Reshaping a nanobody against a sugar ABC transporter permease

This site on a sugar ABC transporter permease from Pseudonocardiaceae posed a problem of mixed chemistry. Aromatic and aliphatic side chains lay among arginines, aspartates and serines, so a nanobody had to cover greasy surface without leaving polar groups buried and unpaired. All structures and binding effects here were predicted by computation, and none was measured.

Target sequence: MNDWAHDLVRRMCDQVDETEAAAGERCPLYLHNGHWRTSARGSWTGGFWAGLLTLRALATGTGDVAPARDRLDVWADADTVLRGMIFWYGSGAERLGLIAPRSSTAKVADSLASGFDPELGAIPWGTALAADGPPVRADGAAGAVPLLDAHGHRDIARHHRDAHSRLDPDWPRGKAWLLLTDPRTDRNVSTEDSSALAIAAVALLKAGRREEGERLLRTLPEGAEYDGMTGLKVVWGDFFTFLGAAIVTGLVLPDAW

Starting nanobody: EVQLVESGGGLVKPGGSLRLSCAASGFTISTYATAWFRQAPGKEREFVSAITRSGSTYYARSVKGRFTISRDNAKNSLYLQMNSLRAEDTAVYYCAATLIGGIVEDEDWYRYWGQGTLVTVSS

Predicted starting complex, target first:
Amino acid sequence: MNDWAHDLVRRMCDQVDETEAAAGERCPLYLHNGHWRTSARGSWTGGFWAGLLTLRALATGTGDVAPARDRLDVWADADTVLRGMIFWYGSGAERLGLIAPRSSTAKVADSLASGFDPELGAIPWGTALAADGPPVRADGAAGAVPLLDAHGHRDIARHHRDAHSRLDPDWPRGKAWLLLTDPRTDRNVSTEDSSALAIAAVALLKAGRREEGERLLRTLPEGAEYDGMTGLKVVWGDFFTFLGAAIVTGLVLPDAW
Amino acid sequence: EVQLVESGGGLVKPGGSLRLSCAASGFTISTYATAWFRQAPGKEREFVSAITRSGSTYYARSVKGRFTISRDNAKNSLYLQMNSLRAEDTAVYYCAATLIGGIVEDEDWYRYWGQGTLVTVSS
């Protein structure tokens, strides 16, 4: 039957199996020269690994997502807006009923909301993952907006989104985050960095621009390559490639993430 | 083989200056985000400064205004000019590099590391 997207789901499941074997109980960050670099804490990307395991579990009925989800709790008290990205993408198994809800997800959402700065119109970057720079940066929108919205902080989520929509990043992932977070920005994401294109494909699918999203997704290598470099893959490229295929096949609804 | 070799550490009095160098070999430094980290005795390694592939610079709050990171692509080298040094700046300073642009402050992303050079700030 039809099935470039079903084939992609199967291939992404195989990729997750290989990555899990390489990473063990650590969080994979990126693949270079055939080897995954891993981290105990998962960095700002650990939610994508838990998300990949969730997608694989939905597709195959196998795997235990709880350990990877629960390792994210090391970030629960960190002073960073990127807890939104970590916990939104890391809590899919809770939202989809594969594991019981974790109180830390809601506590992070409340903690983020309490950090809202009315003068900025946003939750500032924080200190845990940055020393200096603009308090509002494109990476800070992703995940935070839907996490806040899902946990009763709709007005803060709207302000945070609007503050980020005013940004004009000159780098592909930043443009893709803004398209994902606020599709009204209608940004063109054109780049050799297929990991940013994977984010953009999901953004288009979620915005109801299905034909465009499918065309873009079909141009990607499996697991989407960073900066156009063959064999250099990043965990968010894998996640958004798999999520795109999962949306197209109906394995998940667009609003699952 | 990829190597990063730091130099320029030493003993200096408070208020003094040092310039650290990091010579890269086995890769072209301009294709990487590069950074300085430091580790004081008994403490965790912490971010000092980074320069991205595009040339944007980042500094830890504790060093901003006193330290300047720079890159010389022709010499394939990274530098850290440290002015107005304080006792709290005493540490082993490490040069690091990564292909993956992300949050440059997070040491987990850095693939390649130098051996470190000791800076001691003492009266």
């Amino acid at each position: 039957m039809n099935d470039w997207a079903h084939d992609l789901v199967r291939r992404m499941c195989d990729q997750v199996d290989e990555t899990e074997a390489a990473a063990g109980e650590r969080c994979p960050l990126y693949l270079h020269n055939g080897h995954w670099r891993t981290s105990a804490r998962g960095s700002w990307t650990g939610g994508f690994w838990a998300g990949l395991l969730t997608l694989r579990a939905l597709a195959t009925g196998t795997g235990d997502v709880a350990p990877a989800r629960d390792r994210l709790d090391v970030w629960a008290d960190a002073d960073t807006v990127l807890r939104g990205m970590i916990f939104w993408y890391g809590s899919g198994a809770e939202r989809l009923g594969l594991i019981a809800p974790r109180s830390s997800t809601a506590k992070v959402a409340d903690s983020l909301a309490s950090g809202f700065d009315p003068e900025l119109g946003a939750i500032p970057w924080g200190t845990a993952l940055a020393a200096d720079g603009p308090p509002v940066r494109a990476d800070g929108a992703a995940g935070a907006v839907p996490l806040l919205d899902a946990h009763g902080h709709r007005d803060i989520a709207r302000h945070h989104r609007d503050a980020h929509s005013r940004l004009d990043p000159d780098w592909p992932r930043g443009k893709a985050w803004l398209l994902l977070t606020d599709p009204r920005t209608d940004r063109n994401v054109s780049t050799e960095d297929s990991s940013a294109l994977a984010i953009a494909a999901v953004a288009l699918l979620k915005a109801g621009r299905r034909e465009e999203g499918e065309r873009l997704l079909r141009t990607l290598p499996e697991g989407a390559e960073y900066d156009g470099m063959t064999g250099l893959k990043v965990v968010w490229g894998d996640f958004f490639t798999f999520l795109g295929a999962a949306i197209v096949t109906g394995l998940v609804l667009p609003d699952a993430w | 083989e990829v190597q990063l070799v730091e130099s320029g550490g030493g003993l200096v009095k408070p208020g003094g200056s040092l310039r650290l160098s990091c010579a890269a070999s086995g890769f072209t430094i301009s294709t990487y985000a590069t950074a300085w980290f430091r580790q004081a005795p008994g403490k965790e390694r912490e971010f000092v400064s980074a320069i991205t592939r595009s040339g944007s610079t980042y500094y830890a709050r504790s060093v901003k205004g006193r330290f300047t990171i720079s890159r010389d692509n022709a010499k394939n080298s990274l530098y850290l000019q440290m002015n107005s040094l304080r006792a709290e700046d005493t540490a082993v300073y490490y040069c690091a590099a990564t292909l993956i642009g992300g949050i440059v402050e997070d040491e987990d992303w850095y693939r390649y590391w130098g051996q470190g050079t000791l800076v001691t700030v003492s009266s």

Residues were numbered sequentially along each chain, without an antibody scheme. Each step mutated the baseline, the best design so far, beginning with this nanobody.

The first step, Y110R in the binder's CDR3 loop, sharply lowered predicted affinity. Tyr110 had made a backbone hydrogen bond to target Arg37, and the mutant could not be placed reliably on the target. Arginine offers the same backbone groups, so that bond did not explain the loss.

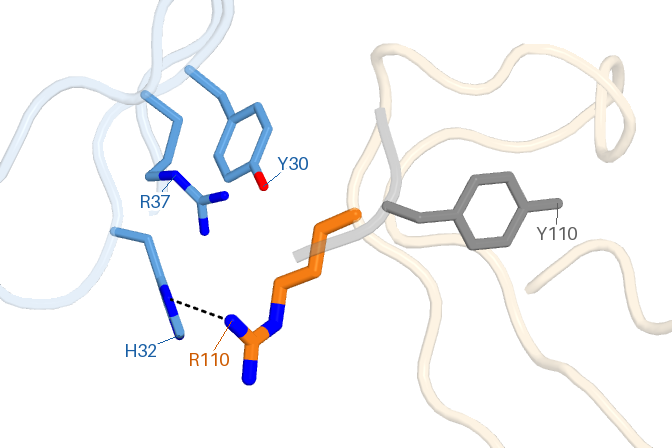
Y110R is shown with target Tyr30, His32 and Arg37, with the old side chain gray, the new one orange and target residues blue. Throughout, dashed lines are the polar contacts of just the one model drawn; the discussion ignores those that don't recur across predictions.

W109S, also in CDR3, was expected to reduce affinity greatly. Binder Trp109 had nestled against target Leu29, Tyr30, Ser43, Trp44, Thr45 and Trp236, while hydrogen bonding to Ser43. No dependable complex emerged with serine, which can hydrogen bond but probably left most of the indole's space empty.

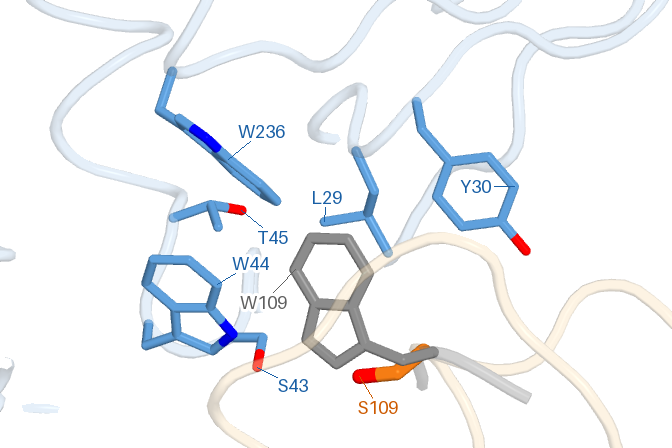
W109S is shown among target Leu29, Tyr30, Ser43, Trp44, Thr45 and Trp236.

With I100Y in CDR3, predicted affinity fell. Binder Ile100 had rested against target Tyr30, Tyr226 and Leu232, whereas the tyrosine variant's position was uncertain. A long, flat ring may have suited this patch less well than a compact, branched side chain.

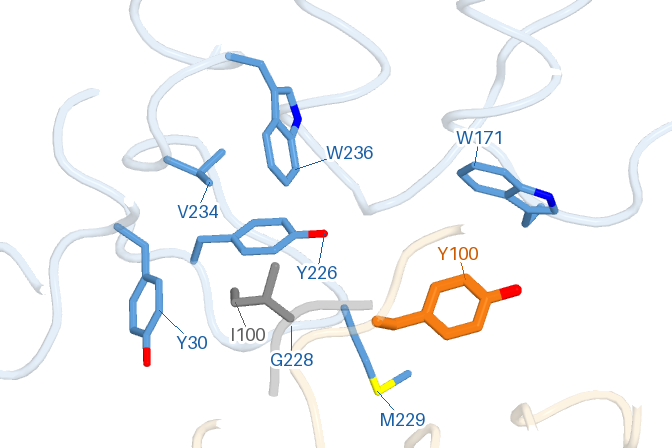
I100Y appears with target residues including Tyr30, Trp171, Tyr226 and Trp236.

The next step paired I100Q with Y110V and was expected to reduce affinity. Binder Gln100 traded isoleucine's nonpolar packing for a hydrogen bond to target Tyr226, while Val110 kept the backbone bond to target Arg37. Elsewhere, binder Tyr58 gained contact with target Ala131, and binder Leu99 with target Tyr30 and Tyr226. These additions apparently did not repay what was lost, although the cost could not be assigned to either mutation.

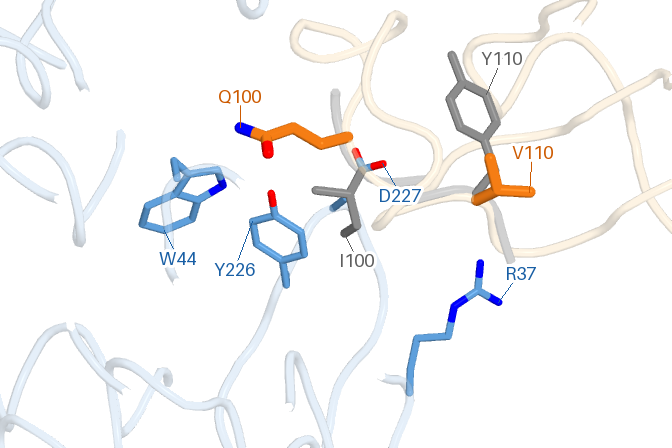
I100Q and Y110V appear near target Arg37, Trp44, Tyr226 and Asp227, with the old binder laid onto the new pose.

Predicted affinity dropped steeply with W109I. The tryptophan's broad contact with the target's aromatic residues and its bond to target Ser43 gave way to an uncertain binding arrangement. Together with the serine result, this suggested that hydrophobicity alone was insufficient and that the indole's size, flatness or hydrogen bond mattered.

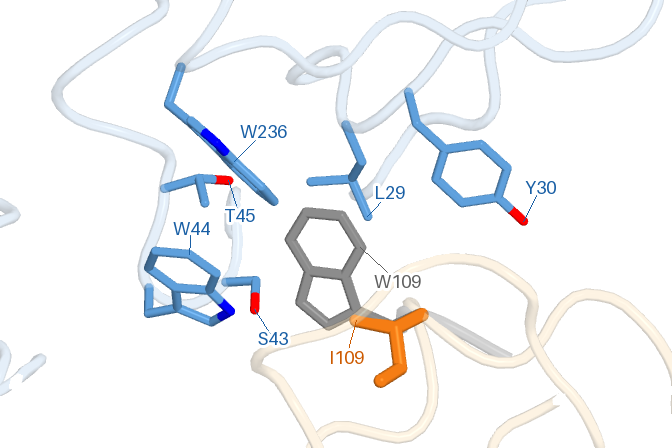
W109I is overlaid on the earlier design's pose, beside target Tyr30, Ser43, Trp44 and Trp236.

I100L was expected to reduce affinity substantially. Where isoleucine had met target Tyr30, Tyr226 and Leu232, its isomer gave no trustworthy placement. Leucine branches one carbon farther from the backbone, so shape seemed important, a reading consistent with the tyrosine and glutamine variants.

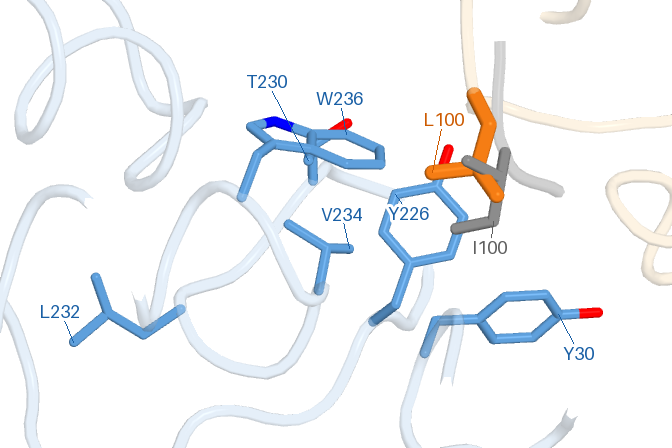
I100L is drawn with target residues including Tyr30, Tyr226 and Leu232.

When I103V and D106K were combined in CDR3, predicted affinity fell. Binder Ile103 had lain against target Trp44, Leu82, Trp125 and Leu129, and binder Asp106 had hydrogen bonded to target Ser43. The new contacts could not be established. Valine may have underfilled the hydrophobic patch, or lysine may have disrupted the polar contact, but this step could not separate the two.

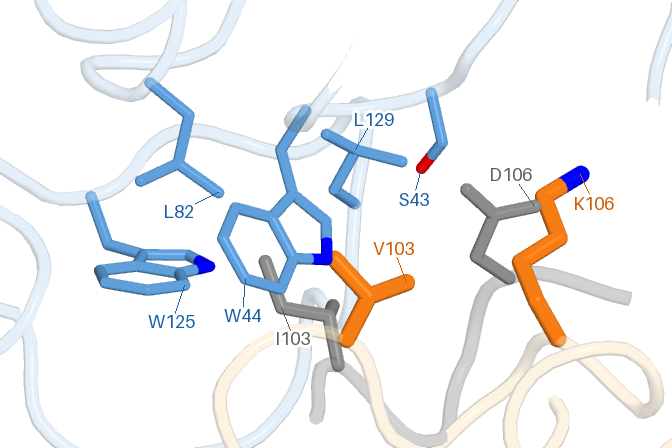
I103V and D106K are shown with target Ser43, Trp44, Leu82, Trp125 and Leu129.

E105M in CDR3 was expected to enhance affinity. Binder Glu105 had formed a salt bridge with target Arg137, whereas methionine settled against target Leu129 and Ala130. Salt bridges pay a price for stripping water from their charges, and covering this nonpolar stretch of loop was plausibly worth more. The mutant replaced the starting design as the baseline.

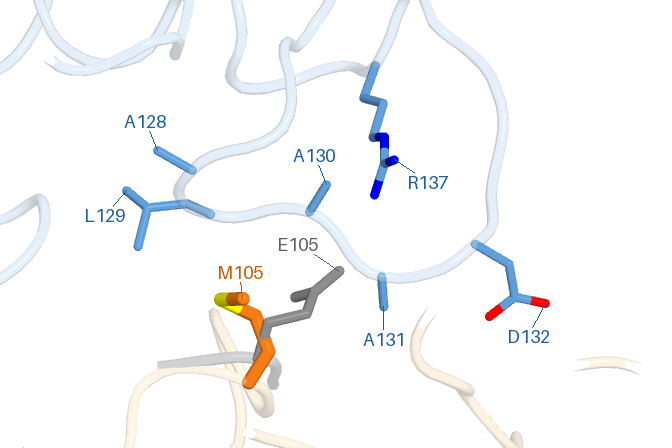
E105M appears beside target Leu129, Ala130, Ala131 and Arg137.

Adding G101L in CDR3 lowered predicted affinity. In the baseline, binder Gly101 only grazed target Tyr226, and leucine found no lasting contact at all. It may have restricted a loop that relied on glycine's backbone freedom while offering no packing in return.

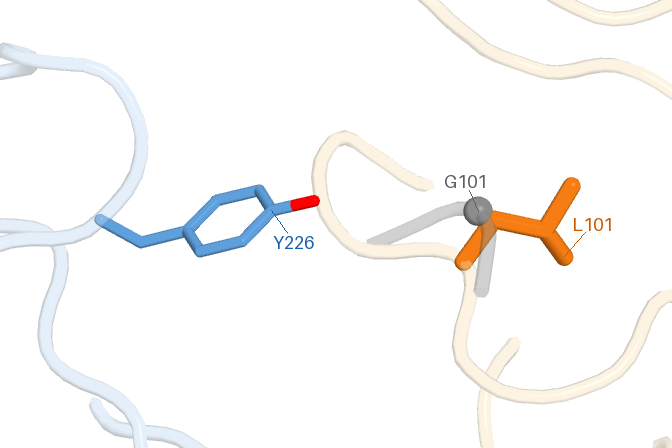
G101L is shown with target Tyr226.

For D108E in CDR3, predicted affinity fell sharply. Like aspartate, binder Glu108 made a backbone hydrogen bond to target Arg37 and both touched and hydrogen bonded to target Ser39. However, binder Tyr110 lost its backbone bond to Arg37. The extra methylene may have shifted the loop, though so small a change in contacts did not explain so large a fall.

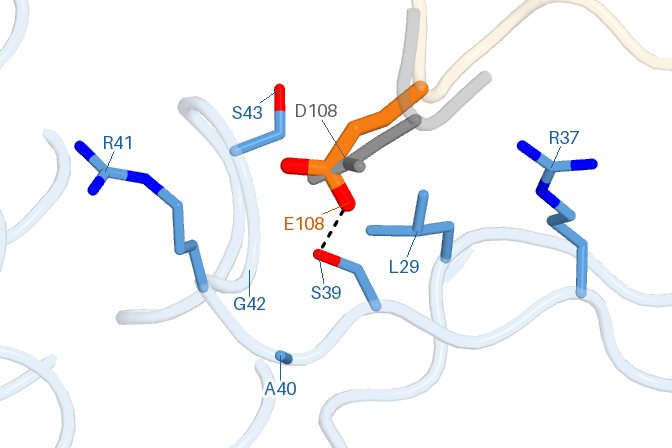
D108E is drawn with target residues including Arg37, Ser39, Arg41 and Ser43.

Together, I103F and W109N were expected to reduce affinity severely. Binder Ile103 had occupied the patch around target Trp125, and Trp109 had, in this baseline, added a backbone bond to target Tyr30 to its earlier contacts. The double mutant had no convincing bound structure. Losing the indole could have sufficed, judging from the earlier replacements, so phenylalanine's own effect remained unknown.

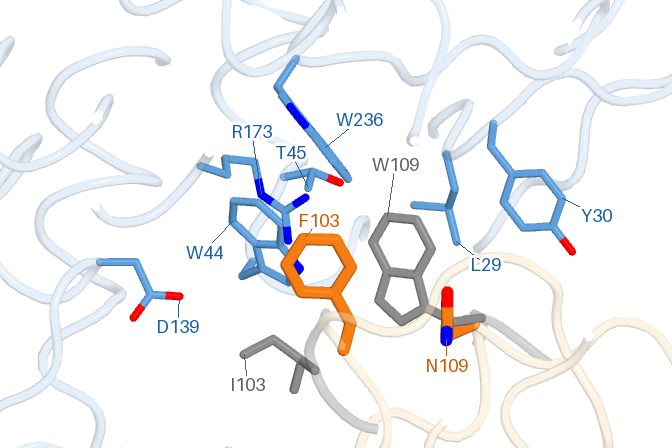
I103F and W109N are overlaid on the earlier design's pose, near target Tyr30, Trp44, Arg173 and Trp236.

With T31D in CDR1 and G102E in CDR3, predicted affinity rose. Binder position 31 made no persistent target contact before or after. Binder Gly102 had merely brushed target Arg173, but glutamate formed a salt bridge with it, lay against both it and target Trp44, and hydrogen bonded to target Tyr226. These contacts suggested an explanation, although neither mutation was tested alone. Both entered the baseline.

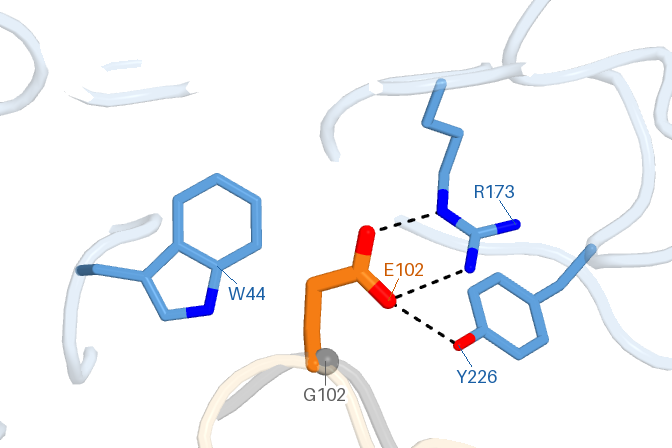
G102E is shown with target Trp44, Arg173 and Tyr226.

E102S was then expected to reduce affinity. Binder Ser102 touched and hydrogen bonded to target Trp44 but lacked glutamate's links to target Arg173 and Tyr226. Because binder Asp31 stayed in place, this comparison supported a contribution from glutamate itself, probably through its reach and charge. The baseline kept Glu102.

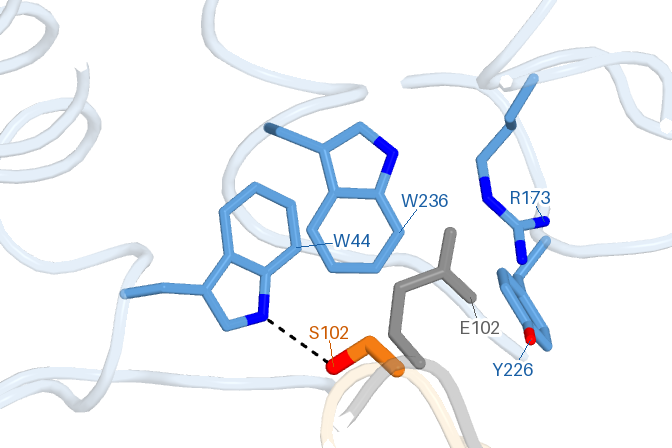
E102S appears among target Trp44, Arg173, Tyr226 and Trp236.

L99P in CDR3 raised predicted affinity. Binder Leu99 had contacted target His32, Met229 and Leu232, and proline exchanged Met229 for target Tyr30. Binder Tyr32 also met target His32, binder Trp109 regained its backbone bond to target Tyr30, and binder Arg111 hydrogen bonded to the backbone of target His35. Binder Tyr110 lost its bond to target Arg37, which therefore seemed dispensable. Proline restricts backbone rotation and may have held the loop in a better-fitting shape. It was carried forward.

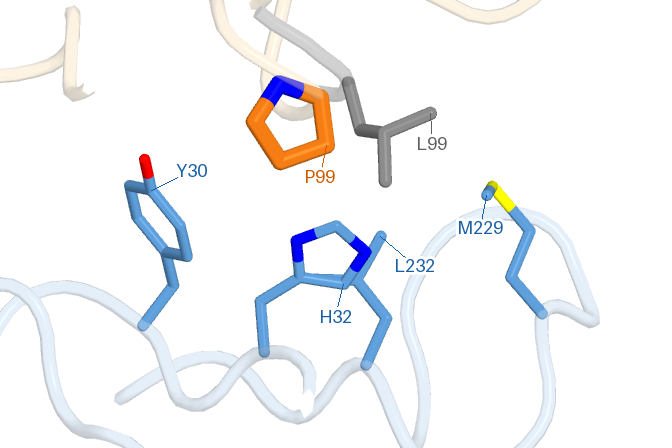
L99P is drawn with target Tyr30, His32, Met229 and Leu232.

The best design overall carried T31D, L99P, G102E and E105M. Its interface was modelled with confidence, and its predicted affinity was far above that of the start.

Final nanobody: EVQLVESGGGLVKPGGSLRLSCAASGFTISDYATAWFRQAPGKEREFVSAITRSGSTYYARSVKGRFTISRDNAKNSLYLQMNSLRAEDTAVYYCAATPIGEIVMDEDWYRYWGQGTLVTVSS

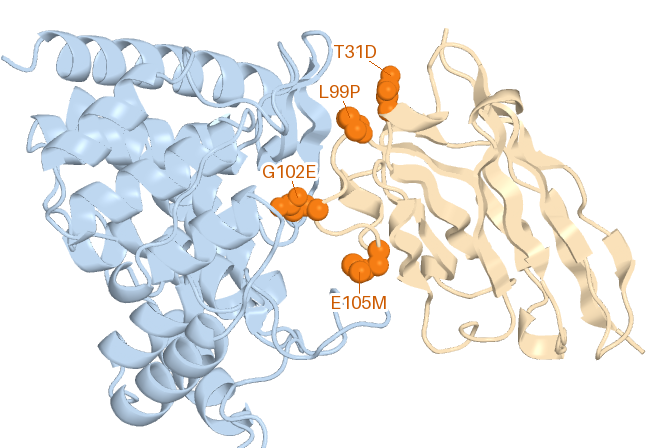
The whole final complex is shown with the target pale blue, the binder pale orange and the mutated side chains as orange spheres.

The predictions favored an interface carried mainly by the binder's CDR3. Its nonpolar core used tryptophan at 109 against the target's aromatic cluster, isoleucine at 100, proline at 99 and methionine at 105 along target Leu129 to Ala131. Ile103 and Asp106 also stayed, though neither was varied alone. The preferred polar groups were a long acidic side chain at binder position 102, reaching target Arg173 and Tyr226, and a short one at 108, beside target Ser39. The predictions disfavored shrinking binder Trp109, putting leucine at 101 or arginine at 110, and assuming that conservative swaps such as I100L and D108E would be harmless.